# Fitting a two-helix minibinder to a loop-rich enzyme surface

How do two helices grip a surface made mostly of polar loops? On this target, 2-amino-4-hydroxy-6-hydroxymethyldihydropteridine diphosphokinase from an unclassified Marinobacterium, the site mixes opposite charges, exposed backbone, prolines and aromatic rings. Covering any polar group costs it water, so a binder must offer something in return.

Target sequence: MHHILLGVGSNHHAESNIRAGLEQLTHFCSNIEHSPCYRSSAIDPTQPDYLNLVTKAETELDQESLISALKSIEIQQGRMSGRYCALDIDLLCFDQEIVESEQFNLPHKDLENYAHVLLPAADLCPNQQHPTLGYTFIELWNKKRDQLLENQSLYPHSL

Starting binder, 79 residues: QRKLTKRERRELRKEILENVRILNNALAAMIEVAEGRLERLREEGASGGEYARFLEKFISFLDFMASAYGVVADAAKRL

Structure prediction before any mutation:
């Protein structure tokens, strides 16, 4: 049994695509909890706003099988088309594993670099420690919030 | 010719990018409404009619507008 954090986002039919994607997680995850949802300005300024949240869960899938299953959910919800992302589900943490490569990182770099990931993670798991930085997510958010919010709008959104 | 300060450049960039963001959200909302109407027409068996063809062209036009504003955003990022 592995403990995971997932970053979930959409900028196109976002409420319905997120709801559908989260339902699919129940097929291979257990003990699923979701953060509050946020509307965030996209990092790519040519894109419309995203809805973002973080999901905490447990899975018996190994890392490779999990990534494949997440990719399948993204494909099922529809193709990314130009500036539109129907559904994006990123693996943020897999247990306490640390992976560093050009193509793939655990913990995911977005967890420390973007408010639309870190704030919902801190909402859901304030006392969980970032595997490499050692700070809890709430400590990391308090440290970085002014910096991260300088470049991005972020507002609560009822899902 | 007065050169913009670093702060003035940052403020101008933020203003332009915010305006592009507002426009992109408005265009995206219009596209989503039109797509919803197209789906309803398909469910009703009316997807071959004039209204469906108008909605398809309207969506294409809105997406073209959003793409064109990408040029403004790219330029603003370089301020």
């Amino acid at each position: 049994m592995h403990h995971i954090l997932l970053g979930v986002g959409s900028n196109h039919h976002a409420e319905s695509n997120i709801r559908a994607g989260l339902e699919q997680l129940t097929h291979f995850c257990s003990n699923i909890e979701h953060s509050p949802c946020y509307r965030s300005s996209a990092i790519d300024p040519t894109q419309p706003d995203y809805l973002n949240l973080v999901t905490k869960a447990e899975t018996e899938l190994d890392q490779e099988s999990l990534i494949s299953a997440l990719k399948s959910i993204e494909i099922q919800q529809g193709r990314m088309s130009g500036r539109y992302c129907a559904l994006d589900i990123d693996l943020l943490c897999f247990d306490q594993e640390i992976v560093e490569s050009e193509q793939f990182n655990l913990p995911h770099k977005d967890l420390e670099n973007y408010a639309h990931v870190l704030l919902p993670a801190a909402d859901l798991c304030p006392n969980q420690q970032h595997p490499t930085l050692g700070y809890t997510f709430i400590e990391l958010w308090n440290k970085k919030r002014d910096q991260l919010l300088e470049n991005q709008s972020l507002y609560p959104h009822s899902l | 010719q007065r050169k913009l300060t670093k702060r003035e450049r940052r403020e101008l960039r933020k203003e332009i990018l915010e305006n592009v963001r507002i426009l992109n959200n408005a265009l995206a909302a219009m596209i989503e409404v039109a797509e919803g109407r197209l789906e309803r027409l398909r469910e009703e068996g009316a997807s071959g009619g004039e209204y469906a063809r108008f909605l398809e062209k309207f969506i294409s036009f809105l997406d073209f507008m959003a793409s064109a504003y990408g040029v403004v955003a790219d330029a603003a990022k370089r301020l």

All structures and outcomes here were computed, and none was tested at the bench. Mutations were always in the binder, and each mutant was built from and compared with the running best, initially the starting design.

## 1. V20W + N25I

V20W + N25I ranked far worse, with no reliable binding pose. On helix 1, Val20 had grazed the target's Pro45, while Asn25 hydrogen-bonded to the side chain and backbone of target Asp49. Isoleucine cannot make those bonds, and tryptophan may also have been too bulky.

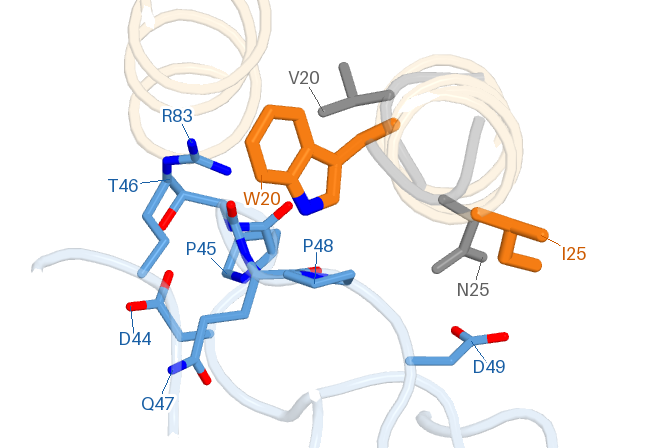
V20W + N25I laid onto the earlier pose near target Pro45 and Asp49, with old side chains gray, new ones orange and target residues blue. Dashes in these pictures mark polar contacts in a single prediction; only those that persist from model to model count as bonds in the text.

## 2. D63E + G70R

With D63E + G70R on helix 2, predicted affinity was lower. Glu63 kept the salt bridge to target Arg83 and reached Tyr84, while Arg70 rested against target Thr46, which glycine had scarcely reached. The added contacts do not explain the decline.

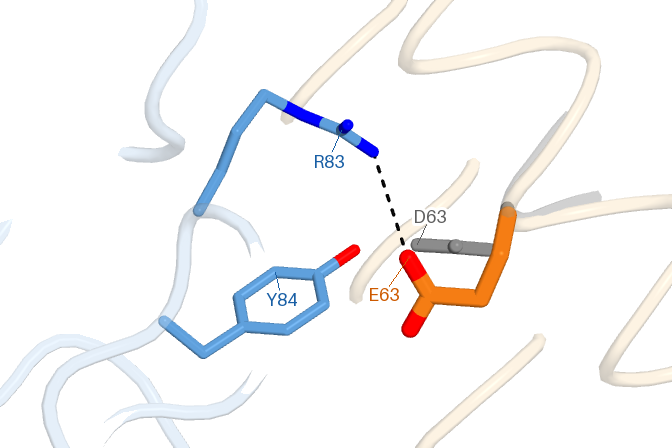
D63E beside target Arg83 and Tyr84.

## 3. S67V + K77I

S67V + K77I was predicted to be harmless. On helix 2, Val67 lost serine's faint contact with target Arg83, and Ile77 lay against target Pro45 as lysine had. Lysine's hydrocarbon stem may have been what that ring needed.

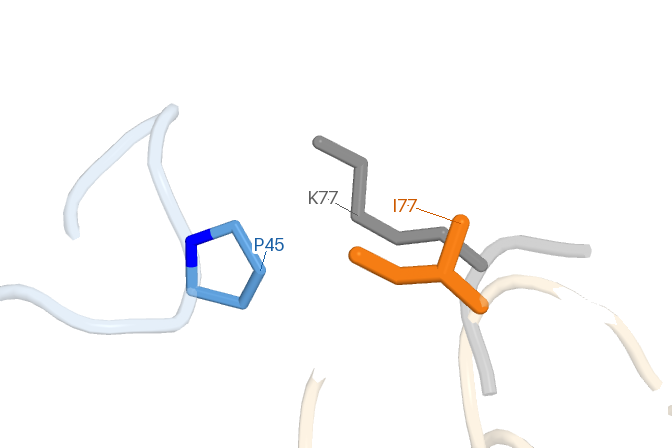
K77I beside target Pro45.

## 4. Q1S + S67D

Q1S + S67D ranked better and became the running best. Asp67 turned a marginal contact with target Arg83 into a salt bridge, and binder Ala66 settled against the same arginine. Neither residue at position 1 engaged the target, so the charge pair was the likelier cause.

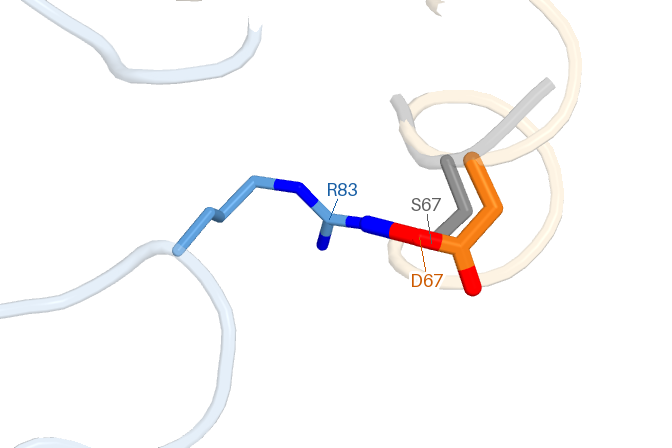
S67D beside target Arg83.

## 5. I31V + E32K

I31V + E32K was predicted to be very harmful, leaving no trustworthy pose. On helix 1, Ile31 had touched target Tyr84, and Glu32 had lain against target His12 and His13, hydrogen-bonding to the latter's backbone. Lysine cannot accept a hydrogen bond, though shortening Ile31 may have contributed too.

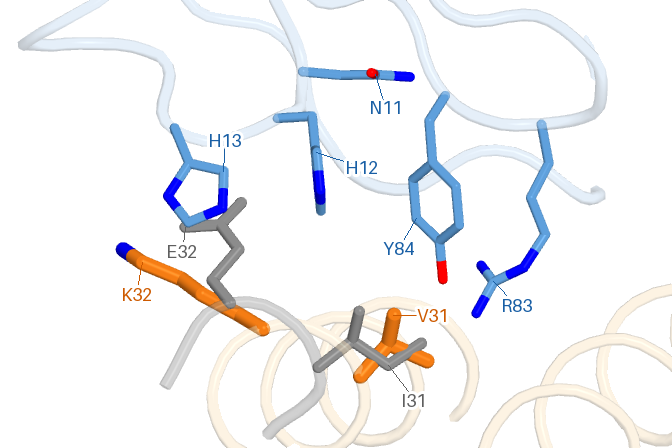
I31V + E32K near target His12, His13 and Tyr84.

## 6. N25E + E32Y

The modelled interface deteriorated sharply with N25E + E32Y, and the binder's placement became uncertain. Glu25 would bring a negative charge to Asn25's partner, target Asp49. Tyr32 would put a large ring where glutamate had met the backbone of target His13. Either could have been responsible.

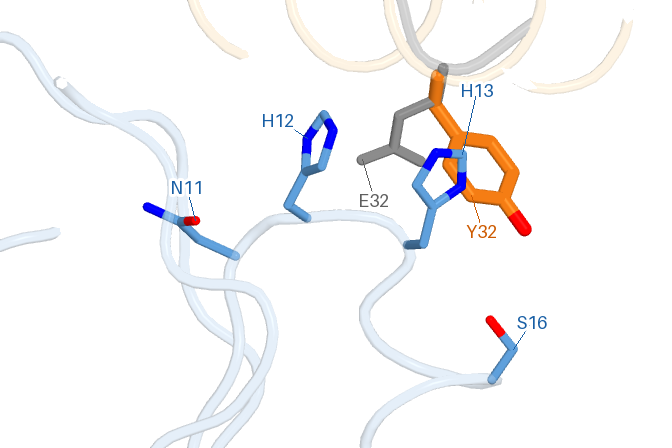
E32Y laid onto the earlier pose near target His12 and His13.

## 7. A28M + A66E

A28M + A66E ranked far worse and gave no dependable pose. Ala28 on helix 1 had sat against target Pro48, and Ala66 on helix 2 against target Arg83. Where a methyl group already reaches the target, a longer side chain may not fit, even with a complementary charge.

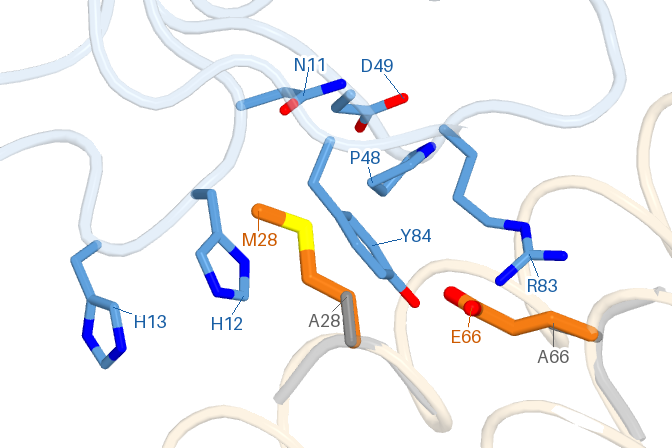
A28M + A66E laid onto the earlier pose near target Pro48 and Arg83.

## 8. L17F + R21K

Predicted affinity was lower for L17F + R21K, both on helix 1. Phe17 met target Pro45 more fully than leucine had. Lys21 also turned to that proline, giving up arginine's contact with target Ser41 and salt bridge to Asp49. Lysine's shorter reach and more limited hydrogen bonding may have mattered.

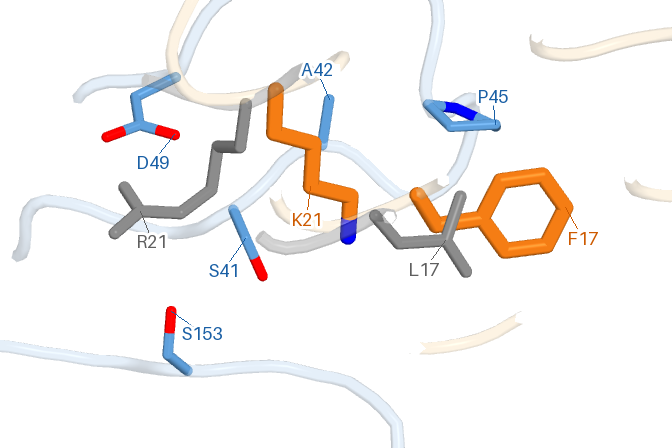
L17F + R21K near target Ser41, Pro45 and Asp49.

## 9. E32Y + E35D

E32Y + E35D ranked far worse, without a credible pose. Glu32 and Glu35, a turn apart on helix 1, had together held the target's His12 and His13. Tyrosine may have crowded the histidines, and aspartate may have been too short to keep Glu35's hydrogen bonds to them.

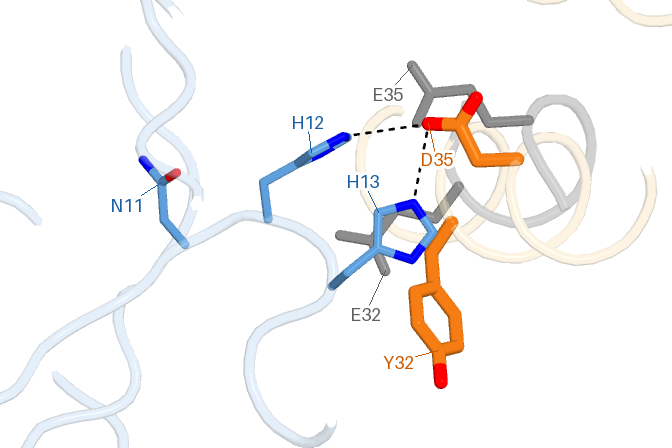
E32Y + E35D near target His12 and His13.

## 10. N24V + D63N

The modelled interface improved with N24V + D63N, the new running best. On helix 1, Val24 gave up asparagine's hydrogen bonds to the backbone of target Pro45 and Gln47 but stayed against Gln47 and Pro48. Asn63 exchanged the salt bridge with target Arg83 for hydrogen bonds to Arg83 and Tyr84. Nonpolar packing may have suited the proline-rich loop, and Asp67 already supplied a countercharge for the arginine, but the credit could not be divided.

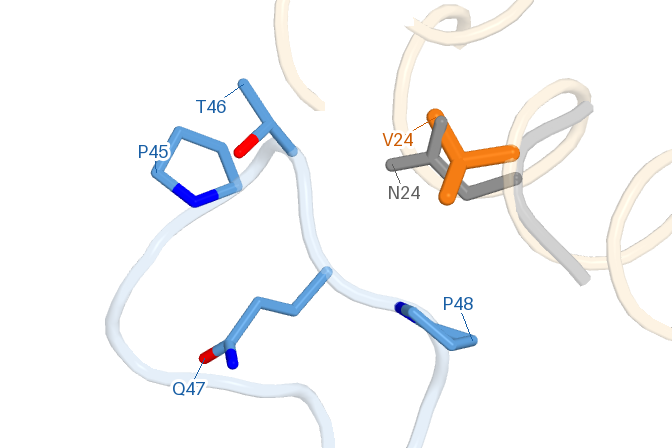
N24V beside target Pro45, Thr46, Gln47 and Pro48.

## 11. M30Q + E50P

M30Q + E50P left predicted affinity about unchanged. Neither position, on helices 1 and 2 respectively, held a lasting contact with the target before or after, which probably explains the tolerance.

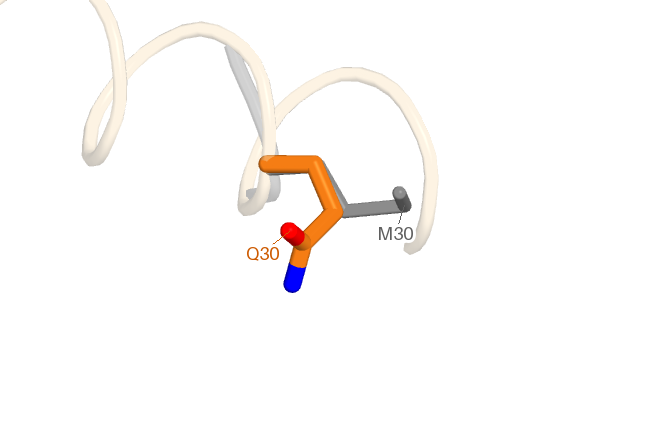
M30Q, with no target residue close enough to draw.

## 12. E32Q + N63R

E32Q + N63R ranked about level with the running best. Gln32 reproduced glutamate's contacts with target His12 and His13, suggesting that shape and hydrogen bonding mattered more than charge. Arg63 lost asparagine's hydrogen bonds and leaned on target Tyr84. Binder Arg21 also moved from target Ser41 and Asp49 to Pro45 and the Ala42 backbone.

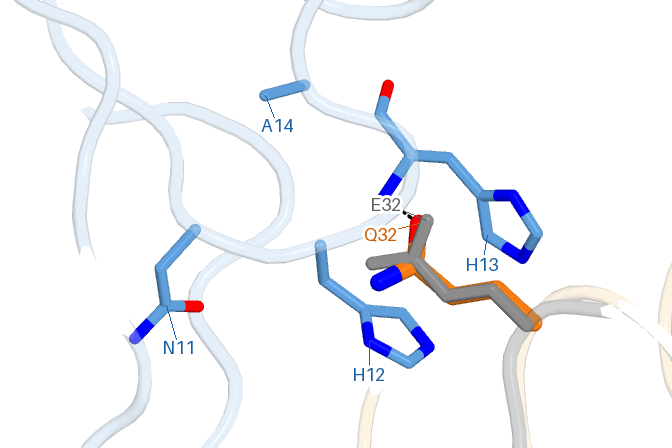
E32Q beside target His12 and His13.

## 13. R21Y + V24L

R21Y + V24L was predicted to be severely harmful, and no pose was convincing. Tyrosine could not replace Arg21's salt bridge with target Asp49 and is much less flexible. Leucine may have overfilled Val24's place against target Gln47 and Pro48.

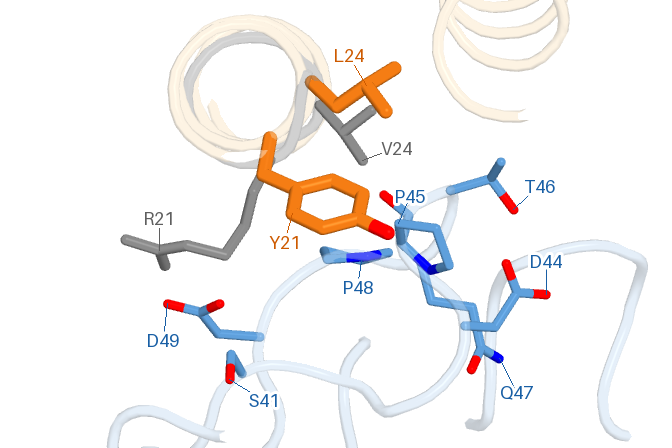
R21Y + V24L laid onto the earlier pose near target Ser41, Gln47, Pro48 and Asp49.

## 14. N25Q + N63D

N25Q + N63D ranked worse. Gln25 kept the hydrogen bond to target Asp49's backbone but lost the one to its side chain, perhaps because the amide now sat too far out. Asp63 regained the salt bridge to target Arg83 and still bonded to Tyr84, although this undid part of an earlier favorable pair. Binder Leu17 left target Pro45, while Arg21 moved toward it from Asp49.

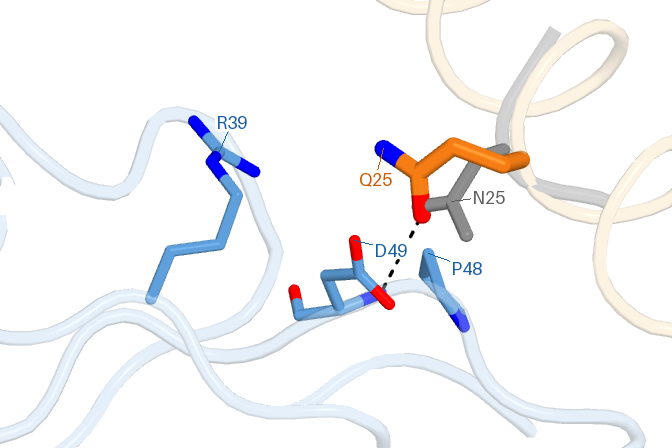
N25Q beside target Arg39, Pro48 and Asp49.

## 15. L17V + E32Q

L17V + E32Q was predicted to be harmless. The smaller Val17 still reached target Pro45, and Gln32 again preserved the contacts with target His12 and His13. Binder Lys77 left Pro45 and Arg21 traded its salt bridge for Pro45 and the Ala42 backbone, at no evident net cost.

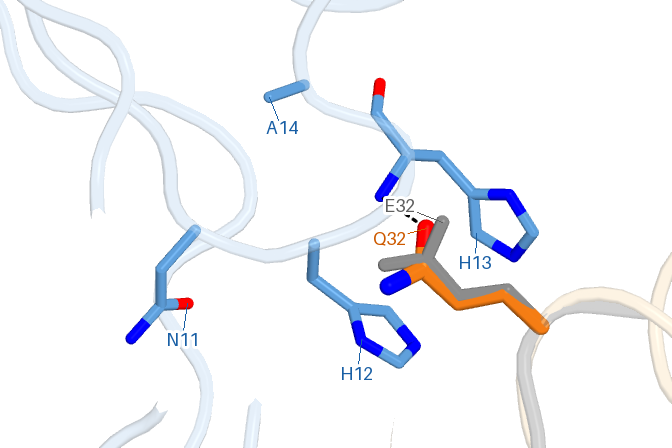
E32Q near target Asn11, His12 and His13.

## 16. A66Q + A73L

The modelled interface deteriorated with A66Q + A73L on helix 2. Gln66 added hydrogen bonds to target Arg83 and Tyr84, and Leu73 took over alanine's contact with target Pro45. However, binder Leu17 and Lys77 both lost that proline, so the extra bulk may have held the helices away.

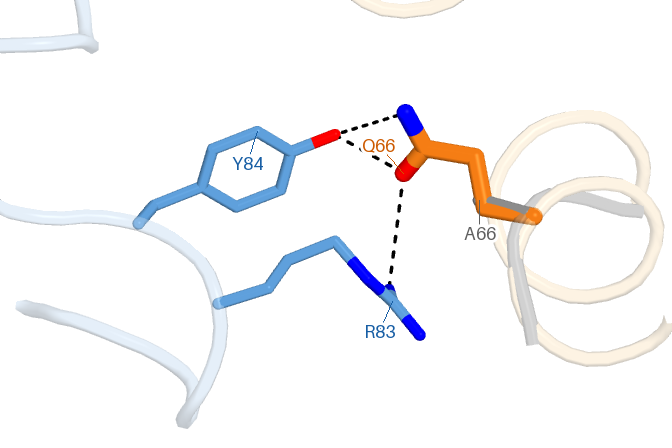
A66Q beside target Arg83 and Tyr84.

## 17. R21K + E32V

R21K + E32V lowered predicted affinity. Lys21 only brushed the target, losing the Asp49 salt bridge. Val32 touched target His13 but could not bond to its backbone and lost His12. Elsewhere, binder Ile31 gained target Tyr84, while Asn63 lost its bond to Arg83. The overall loss of polar contacts was a plausible cause.

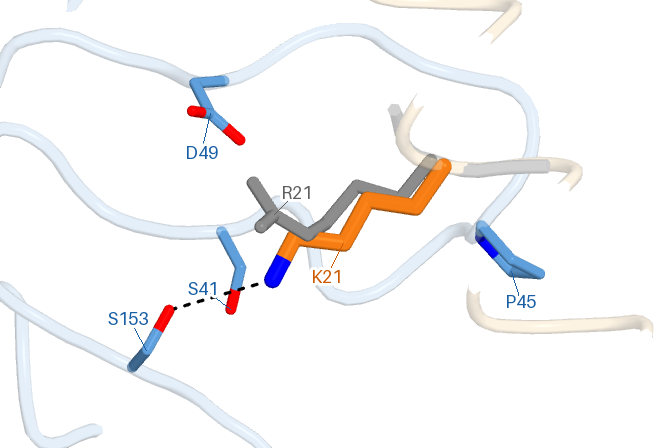
R21K near target Ser41, Pro45, Asp49 and Ser153.

## 18. E39K + G70V

Predicted affinity was higher with E39K + G70V, which became the running best. Val70 packed against target Thr46, where glycine had offered almost nothing. Arginine had reached it too, in a mutant that ranked worse, so a compact nonpolar group may suit the spot. Position 39 on helix 1 made no stable target contact, although its charge reversal could have contributed. Binder Arg21 swung from target Ser41 and Asp49 to Pro45 and the Ala42 backbone.

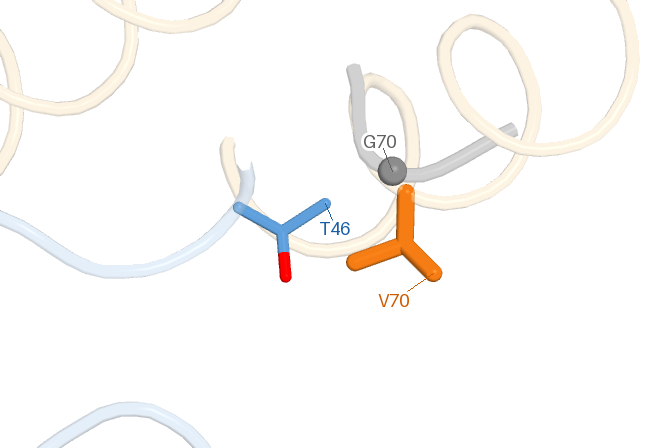
G70V beside target Thr46.

## 19. V33D + S47A

V33D + S47A ranked about the same and was not kept. Position 33 on helix 1 and position 47 in the connecting loop had no persistent target contacts in either form.

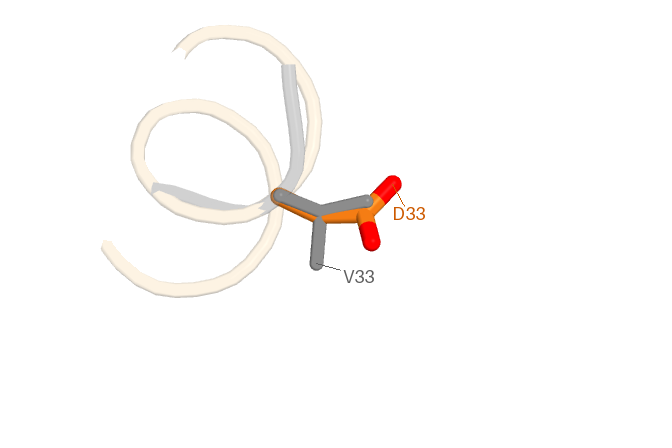
V33D, with no target residue near enough to show.

## What the predictions favor

The best design was mutant 18, carrying Q1S + N24V + E39K + D63N + S67D + G70V. It ranked far better than the start, with a confidently predicted interface.

Final sequence: SRKLTKRERRELRKEILENVRILVNALAAMIEVAEGRLKRLREEGASGGEYARFLEKFISFLNFMADAYVVVADAAKRL

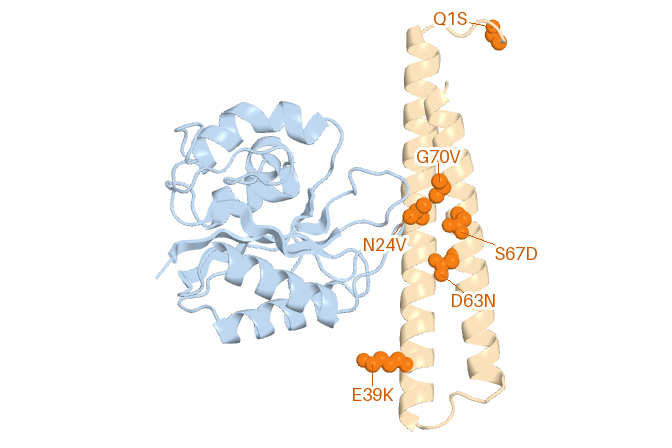
The final complex, with the target pale blue, the binder pale orange and side chains that differ from the start as orange spheres.

Since mutations came in pairs, these preferences are inferences. Along the target's loop from Pro45 to Pro48, the predictions favor modest nonpolar side chains: binder Val24, Ala28 and Val70, with leucine or valine at 17 and a hydrocarbon stem at 77. Arginine is favored at binder position 21, whether it reaches target Asp49 or the Ala42 backbone.

The polar contacts appear to need the right length. The predictions favor binder Asn25 for target Asp49, and glutamate or glutamine at 32 together with Glu35 for the target's histidines. For target Arg83 and Tyr84, they favor binder Asp67, a small Ala66 and Asn63, though position 63 seems more forgiving.

They argue against replacing binder Asn25 or Arg21, putting lysine, tyrosine or valine at 32, and enlarging the alanines at 28, 66 and 73. Added contacts alone did not guarantee higher predicted affinity.